User: The target is an archaeal TIGR00270 family protein.

Target sequence: MQIIKKITRHLYLIHMRCEVCGNDFPKLIRAEIEGAELMVCPECAKLGKTLRDLPEPASSTHVMKRVSAPRIEEPPELIEDFGTEVKRARERLGLTREELAKKIFEKESLLVRIENNAFEPEEKIIRKLEKVLGIKLTK

Starting minibinder sequence: SILLRMFKKYMMRRDARIFIRYIREYVRGRISWRARRFLRKHLRRPQIRRQYRVAIRILRANQ

Structure prediction before any mutation:
């Protein structure tokens, strides 16, 4: 009850955050900066092309409403002992190292190093392994 | 590029340059696992996550 009234009063003073400088302003400008449409303060708007000044942009409401819009995920990390998991999954499927290497278009010697945790392969190879083996190697 | 301006408020300039370099590598799909760990460490801070999302939008618009 009392908390609701205080929140409402403070909403009169809500500022919007500039997407470039990170500071709060009572009004932002829609601008195209380096190919992206951003909501920015007047000073940051000078870094690009001012589009249309929207006094109360409904787009901010629509952005919040973006249903199940994928969040920009944090970069994944490899699980510990990823090579052990690759070996277990390969053996569960009855594949030899040579057969798995062919399925991912890589040399068997590379796969040996991967399975022994001796080499952290690039993400492309990790995704191929996950797909072929039906496992998850990132956290 | 505006990316340095976007992160200067939240980290030292040297760290911001490294962070931006790793974001670019991530967007290109050629990032080392060490660099991924560095990005995730900083992304625990909400203000950096917000700027990171904007940086991704900029970088993908330029692909």
């Amino acid at each position: 009850m009392q908390i609701i009234k205080k929140i409402t009063r403070h909403l009169y003073l809500i500022h919007m955050r500039c997407e470039v400088c990170g500071n709060d302003f009572p009004k932002l400008i829609r601008a195209e900066i380096e190919g992206a449409e951003l909501m920015v303060c007047p000073e940051c708007a000078k870094l690009g092309k001012t589009l249309r000044d929207l006094p109360e942009p409904a787009s901010s409401t629509h952005v919040m409403k973006r249903v199940s819009a994928p969040r920009i995920e944090e970069p994944p990390e490899l699980i510990e002992d990823f090579g052990t998991e690759v070996k277990r999954a390969r053996e569960r499927l009855g594949l030899t190292r040579e057969e798995l290497a062919k399925k991912i278009f890589e040399k068997e010697s590379l796969l040996v190093r991967i399975e022994n945790n001796a080499f952290e392969p690039e993400e492309k190879i990790i995704r191929k392994l996950e797909k072929v083996l039906g496992i998850k190697l990132t956290k | 590029s505006i990316l340095l301006r976007m992160f200067k408020k939240y980290m030292m300039r040297r760290d911001a340059r490294i962070f931006i370099r790793y974001i670019r590598e991530y967007v290109r799909g050629r990032i080392s696992w060490r660099a991924r760990r560095f990005l995730r460490k900083h992304l625990r801070r909400p203000q950096i996550r917000r700027q990171y999302r904007v940086a991704i939008r900029i970088l993908r618009a330029n692909q």

The structures are models, so every effect on binding is a prediction, not a measurement.

In the first step, what do the binder changes Leu43→Ala and Ala61→Arg do?

Expert: Predicted binding is much weaker, so the starting design remains the baseline. Binder Leu43 originally rests against target Glu74, and Ala61 against target Ala36. The variant has no reliable placement, leaving it unclear whether shrinking one side chain or enlarging the other does the damage.

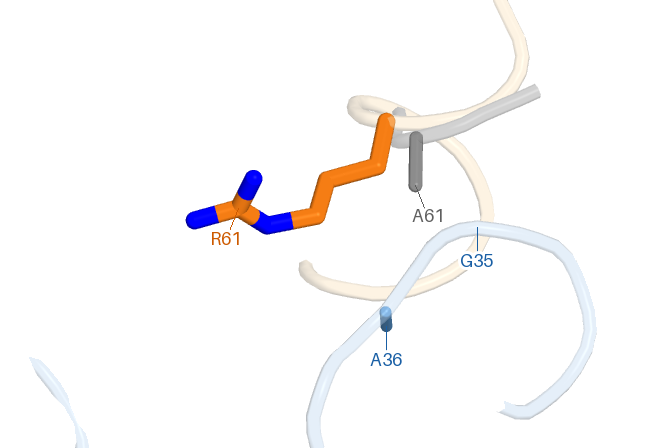
Ala61→Arg beside target Gly35 and Ala36, with the old side chain gray, the new one orange and target residues blue. In every panel, a dashed line is a polar contact in that particular model; the text goes by what most predictions agree on, which may be fewer bonds.

User: What about Trp33→Tyr with Val54→Lys?

Expert: The pair underperforms badly in silico and is dropped. Binder Trp33 nestles among target Glu77, Leu78, Glu120, Glu123, Ile126 and Thr138 and hydrogen-bonds to the Pro121 backbone, while Val54 meets target Glu19 and Leu38. The new complex is too uncertain to read, but tyrosine may underfill the tryptophan site, and lysine's charge may suit Leu38 poorly.

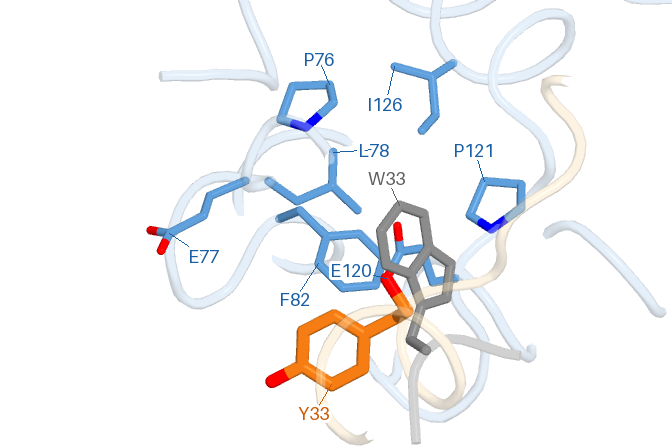
Trp33→Tyr among target residues including Glu77, Leu78, Glu120, Pro121 and Ile126.

User: How do Ile2→Val and Lys41→Arg fare?

Expert: The modelled interaction gets stronger, and both changes enter the baseline. Val2 keeps isoleucine's packing with target Ile33, Glu34 and Leu47 and adds Val20, although binder positions 1 and 2 lose their hydrogen bonds to Glu34. Neither residue at 41 holds a target contact. Elsewhere, binder Arg36 bonds to the target's Pro76 backbone while nearing the like-charged Arg127, and binder Arg60 pairs with target Glu73. Valine may fit its largely hydrophobic patch better, but neither change is isolated.

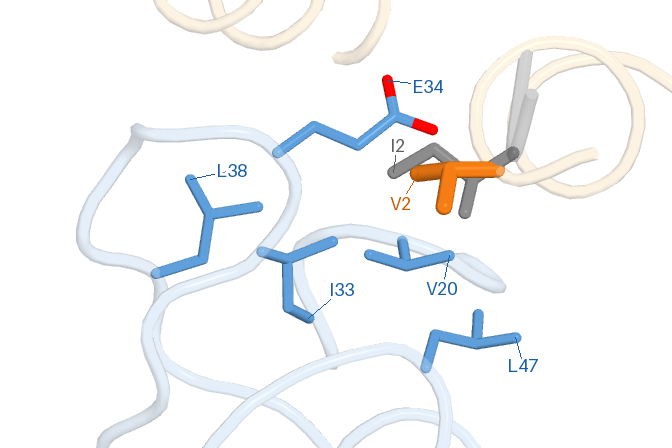
Ile2→Val with target Val20, Ile33, Glu34, Leu38 and Leu47.

User: And Arg40→Lys with Leu43→Ala?

Expert: These are predicted to impair binding severely, so neither is kept. Binder Arg40 forms a salt bridge with target Glu74 and hydrogen-bonds to the Pro75 and Lys139 backbones, whereas lysine only grazes target Arg71. The binder shifts, position 43 moves from target Glu74 to Ile72, and Trp33 loses part of its site. Lysine's lack of a branched hydrogen-bonding group may matter, as may alanine's small size.

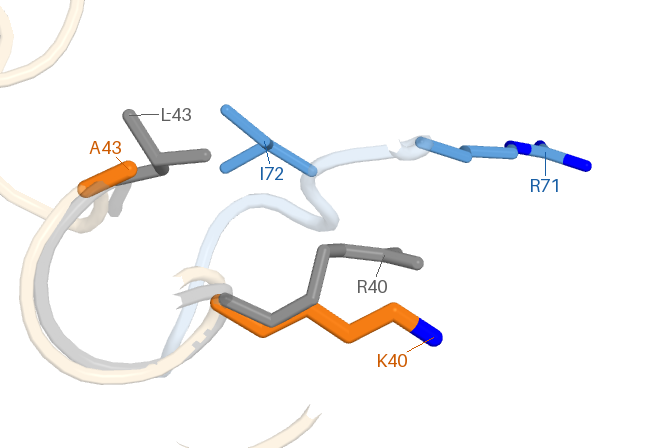
Arg40→Lys and Leu43→Ala near target Arg71 and Ile72, with the old binder overlaid on the new pose.

User: What happens with Arg36→Leu and Leu39→Phe?

Expert: Predicted binding is weaker, and the baseline stands. Both original residues lie against target Pro75, and Arg36 also engages target Glu123 and the Pro76 backbone. Neither replacement keeps a steady contact as the binder repositions. Leucine cannot make arginine's polar bonds, and phenylalanine may be too bulky beside the proline.

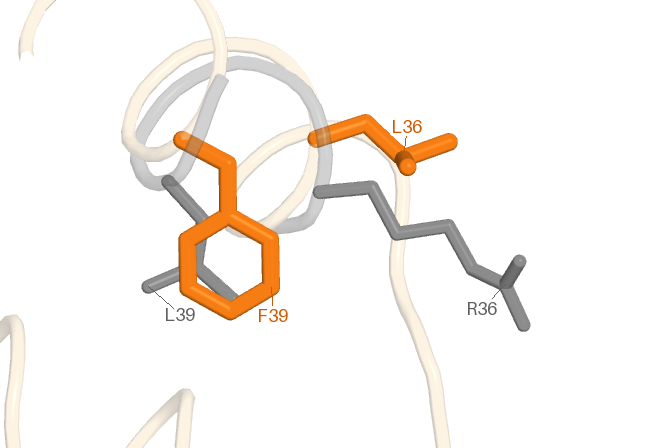
Arg36→Leu and Leu39→Phe, with the old binder overlaid on the new pose and no target residue near enough to draw.

User: What does Val2→Leu with Arg40→Glu do?

Expert: It underperforms in silico and is set aside. Leu2 retains most of valine's neighbours but loses target Leu47. Glu40 keeps none of arginine's contacts, plausibly because target Glu74 and Glu77 repel another acid. Binder Tyr26 also leaves target Pro75, and binder Trp33 loses some packing.

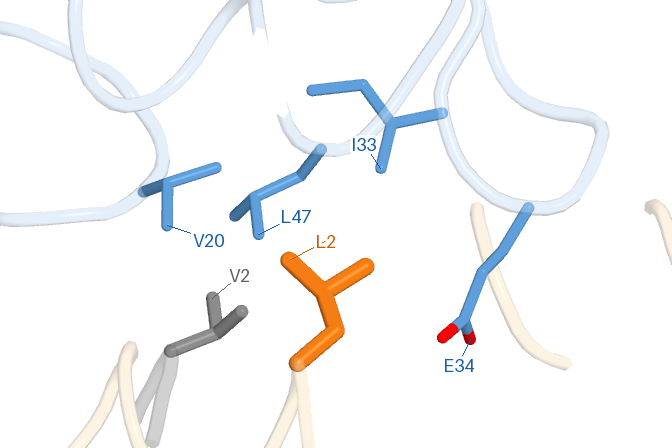
Val2→Leu with target Val20, Ile33, Glu34 and Leu47.

User: How about Ile58→Val and Asn62→Lys?

Expert: Predicted binding is about the same, so the baseline is retained. Binder position 58 trades target Leu38 for Ala36, while position 62 exchanges a hydrogen bond to the target's Glu34 backbone for packing and a salt bridge with that residue. Each exchange could be neutral, or the two could cancel.

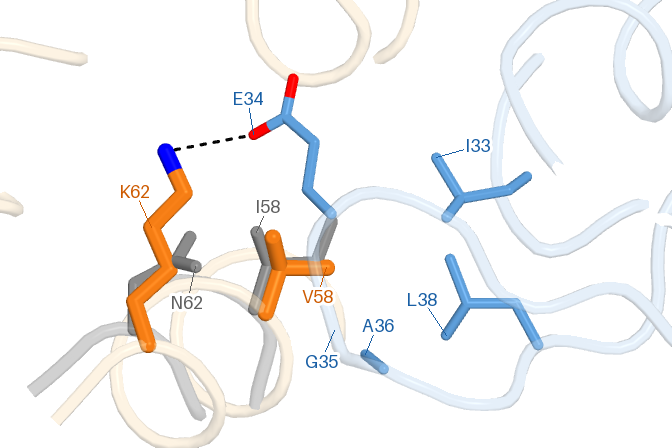
Ile58→Val and Asn62→Lys beside target residues including Glu34, Ala36 and Leu38.

User: What follows from Tyr10→Gly and Asn62→Leu?

Expert: The modelled interaction gets much weaker, and both are discarded. Binder Tyr10 only brushes target Cys21 and Gly22, and glycine makes no lasting contact. Leu62 loses the hydrogen bond to target Glu34. Bonds from binder Lys9 and Gln51 to the target backbone also disappear, perhaps because glycine loosens the binder's loop.

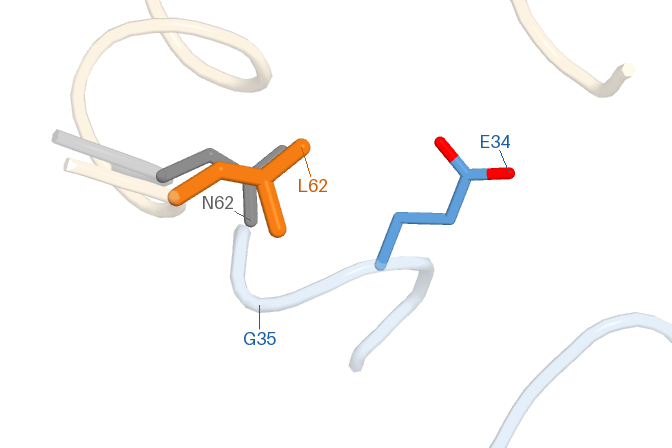
Asn62→Leu beside target Glu34 and Gly35.

User: And Lys8→Ala with Leu39→Ile?

Expert: This design outperforms the baseline in silico and replaces it. Binder position 8 has no steady target contact either way, and Ile39 sits against target Pro75 as leucine does. Binder Arg40 gains a salt bridge with target Glu77. Isoleucine's different branching might help position this neighbour, though the alanine could contribute too.

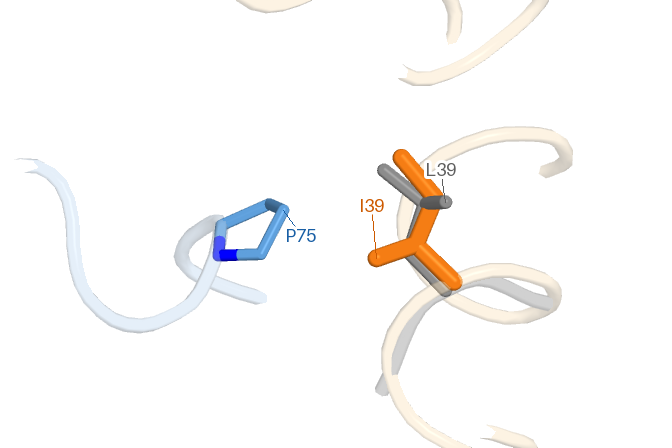
Leu39→Ile beside target Pro75.

User: What do Arg5→Phe and Ile56→Tyr do?

Expert: Predicted binding is far weaker, so the baseline holds. Binder position 5 keeps target Val20 but swaps Leu47 for Cys21. Position 56 leaves target Ile72 for Ala69 and Pro70. The binder shifts, taking its Tyr26 off target Pro75 and its Trp33 off target Glu77 and Glu120. One or both new rings may fit the original arrangement poorly.

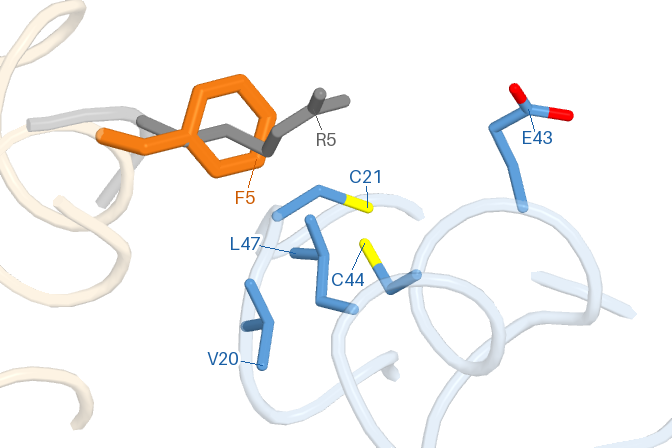
Arg5→Phe with target Val20, Cys21, Glu43, Cys44 and Leu47.

User: What if Ile56→Tyr comes with Arg50→Phe?

Expert: That pairing is also predicted to impair binding greatly and is dropped. Phe50 removes a like-charge encounter with target Arg17 and extends its packing to Cys18 and Glu19, which looks helpful. However, Tyr56 again abandons target Ile72, and binder Arg36 and Arg40 lose hydrogen bonds to the target's Pro76 and Lys139 backbones.

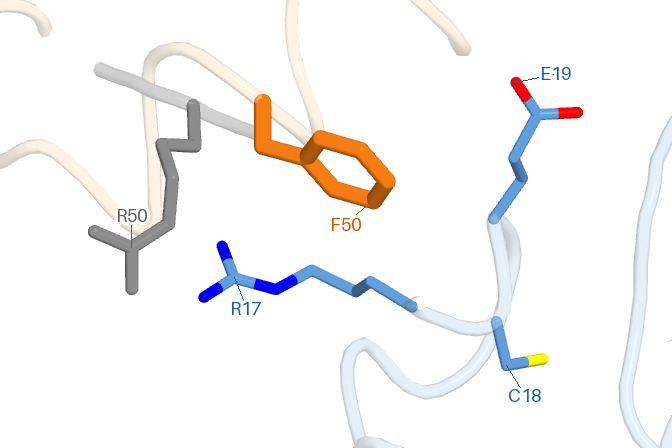
Arg50→Phe beside target Arg17, Cys18 and Glu19.

User: And Glu25→Leu with Ile56→Tyr?

Expert: The modelled interaction again gets far weaker, leaving the baseline in place. Binder position 25 has no stable target contact in either form. Tyr56 lies along target Val67 through Pro70 instead of Ile72, and binder Tyr26 and Trp33 change partners. Three large losses with different companions make this tyrosine the likely cause, although it is not tested alone.

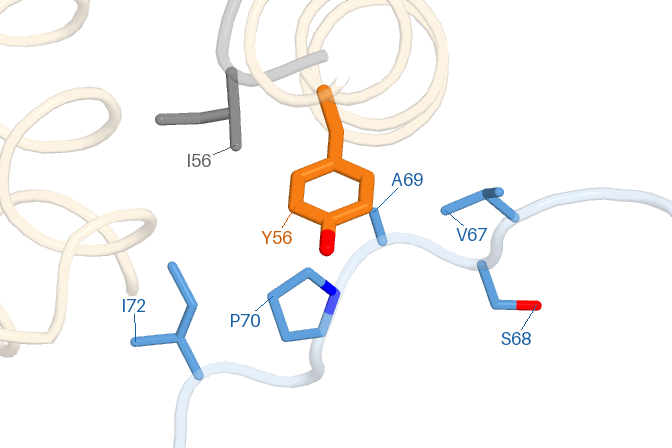
Ile56→Tyr with target Val67, Ser68, Ala69, Pro70 and Ile72.

User: How does the step with Arg49→Ile and Arg60→Lys go?

Expert: It underperforms in silico and is not carried forward. In the current baseline, these arginines only skim target Glu74 and Ile72, respectively, and their replacements make no steady contact. Such faint contacts do not explain the decline.

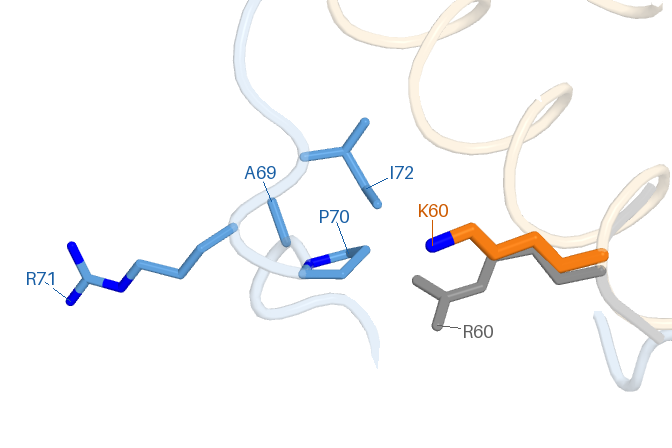
Arg60→Lys near target Ala69, Pro70, Arg71 and Ile72.

User: What about Val2→Ile and Leu4→Glu?

Expert: Predicted binding is weaker, so Val2 and Leu4 stay. Isoleucine touches the same target residues as valine: Val20, Ile33, Glu34 and Leu47. Binder position 4 has no regular partner before or after. The contacts offer no explanation, though the direction agrees with the earlier gain that included valine.

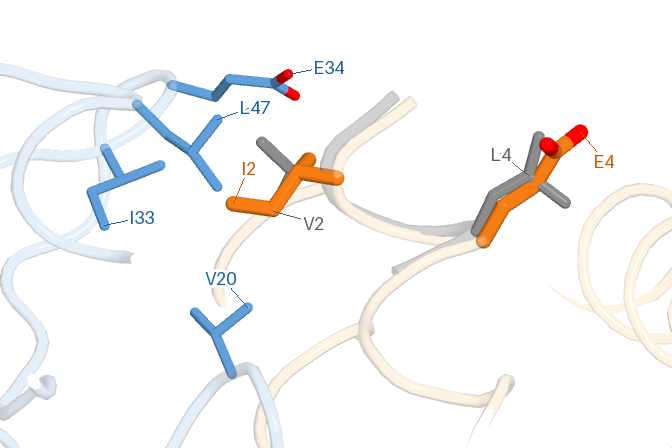
Val2→Ile and Leu4→Glu with target Val20, Ile33, Glu34 and Leu47.

User: What comes of Ile39→Leu with Gln51→Arg?

Expert: Together they are predicted to impair binding sharply, and neither is adopted. Binder position 39 still meets target Pro75. Arg51 keeps glutamine's hydrogen bonds to the target's Glu19 and Val20 backbones, adds one to Cys18 and leans on Glu19. The contacts leave the loss unexplained, and show that extra bonds need not mean a better prediction.

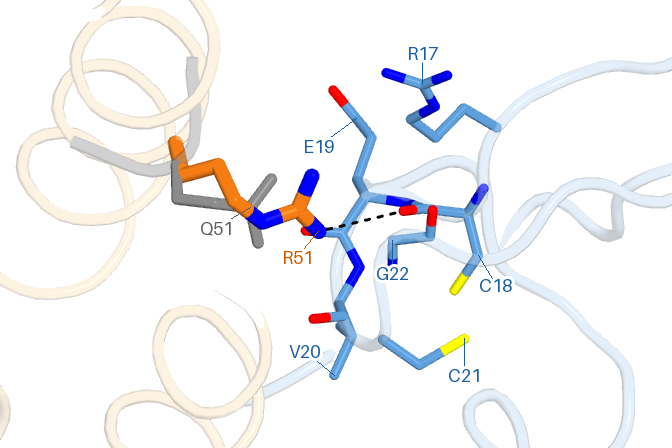
Gln51→Arg along target Arg17 through Gly22.

User: How do Tyr10→Gln and Arg50→Leu compare with the baseline?

Expert: They underperform it by a wide margin in silico and are discarded. Gln10 loses tyrosine's light touch on target Cys21 and Gly22, while Leu50 stays against target Arg17 without the repulsion. Despite new contacts elsewhere, binder Lys9 and Gln51 lose hydrogen bonds to target Asn23 and Glu19. Similar losses accompany Gly10, so Tyr10 may support this region of the binder.

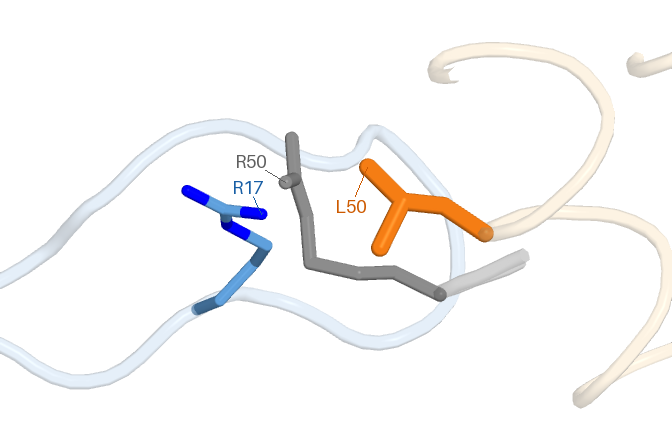
Arg50→Leu beside target Arg17.

User: And Leu43→Ala with Val54→Ile?

Expert: Predicted binding is much weaker, and the baseline is unchanged. Binder position 43 still touches target Glu74, and position 54 still touches target Glu19 and Leu38. However, binder Arg40 stops packing against target Pro75. Leucine's bulk may brace that arginine, though crowding from the larger Ile54 is also possible.

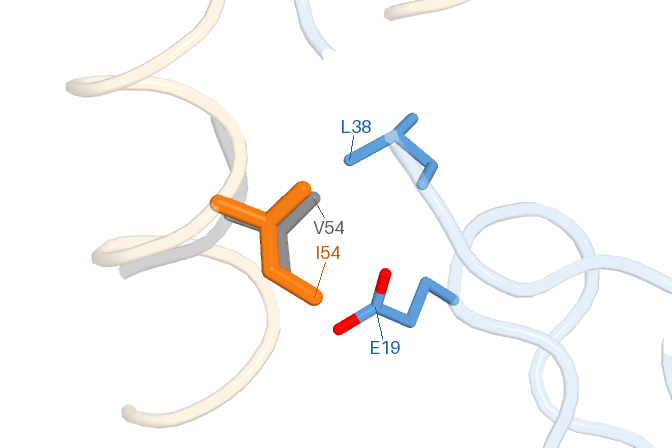
Val54→Ile with target Glu19 and Leu38.

User: What do Leu43→Ser and Arg49→Lys do?

Expert: The modelled interaction gets far weaker, so both are rejected. Ser43 remains against target Glu74, and Lys49 grazes it as arginine does. Binder Arg40 again loses its packing with target Pro75. Every step that shrinks Leu43 brings a large predicted loss, suggesting that its size matters even when a smaller residue keeps the contact.

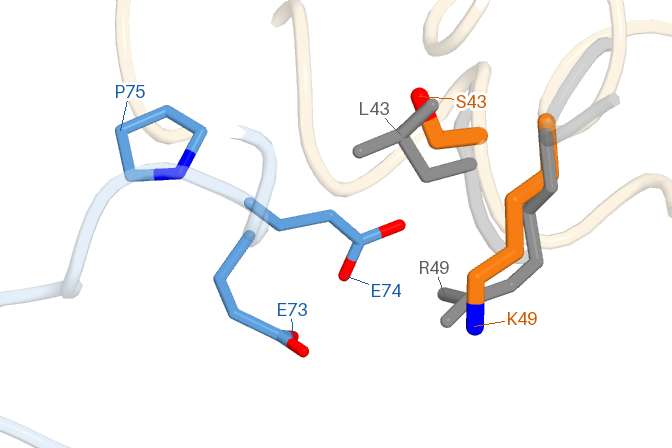
Leu43→Ser and Arg49→Lys near target Glu73, Glu74 and Pro75.

User: What about Trp33→Leu and Arg37→Tyr?

Expert: These are predicted to impair binding heavily, and the baseline stays. Leu33 holds none of tryptophan's contacts, probably because it lacks both the broad ring and its hydrogen-bond donor. Binder Arg37 rests on target Glu77 and forms a salt bridge with Glu120, whereas uncharged tyrosine scarcely reaches Glu120. Binder Arg36 also lets go of target Pro75 and Pro76.

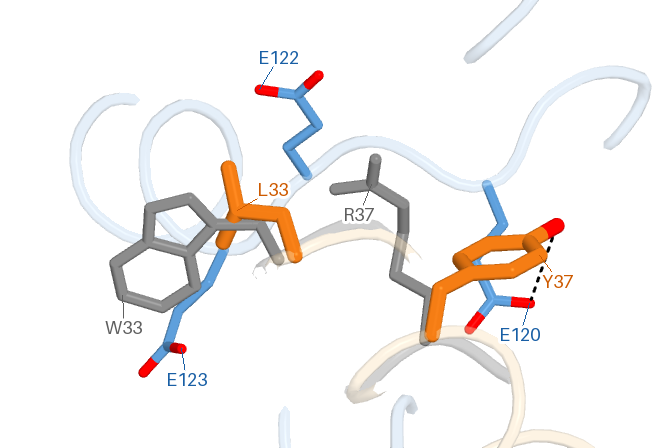
Trp33→Leu and Arg37→Tyr near target Glu120, Glu122 and Glu123, with the old binder overlaid on the new pose.

User: Which design is best overall?

Expert: It is the baseline carrying Ile2→Val, Lys8→Ala, Leu39→Ile and Lys41→Arg. Its predicted binding is far stronger than the starting design's, and its interface is modelled with confidence.

Final sequence: SVLLRMFAKYMMRRDARIFIRYIREYVRGRISWRARRFIRRHLRRPQIRRQYRVAIRILRANQ

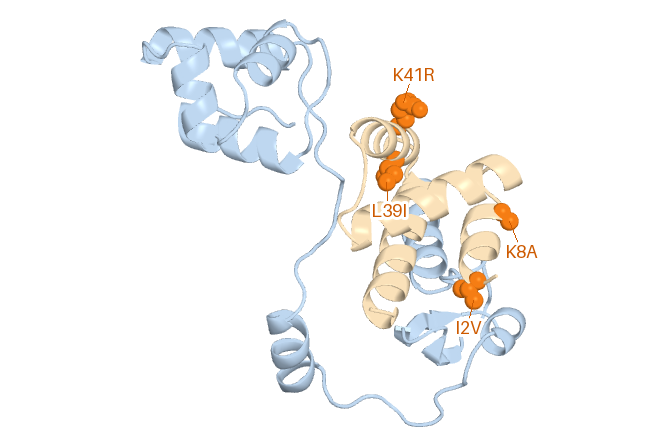
The whole final complex, with the target pale blue, the binder pale orange and side chains that differ from the start as orange spheres.

User: What does this target want from a binder?

Expert: The changes all come in pairs, so preferences at single positions are inferences. The predictions favor a third helix that combines a large aromatic anchor with arginines facing acidic residues. Binder Trp33 fills the site around target Leu78 and Ile126. Binder Arg36 pairs with target Glu123, Arg37 with Glu120, and Arg40 with Glu74 and Glu77. Beside them, aliphatic Ile39 and Leu43 cover target Pro75 and Glu74.

Elsewhere they favor compact hydrophobic side chains: binder Val2 against target Val20, Ile33 and Leu47, Val54 against target Leu38, and Ile56 against target Ile72. The amides of binder Gln51 and Asn62 bond to the target backbone, although Lys62 is tolerated alongside Val58.

The predictions argue against shrinking the binder's Trp33 or Leu43, replacing its salt-bridging arginines in that helix, or putting tyrosine at 56. They also suggest caution with binder Tyr10, which hardly contacts the target yet may hold nearby hydrogen bonds in place.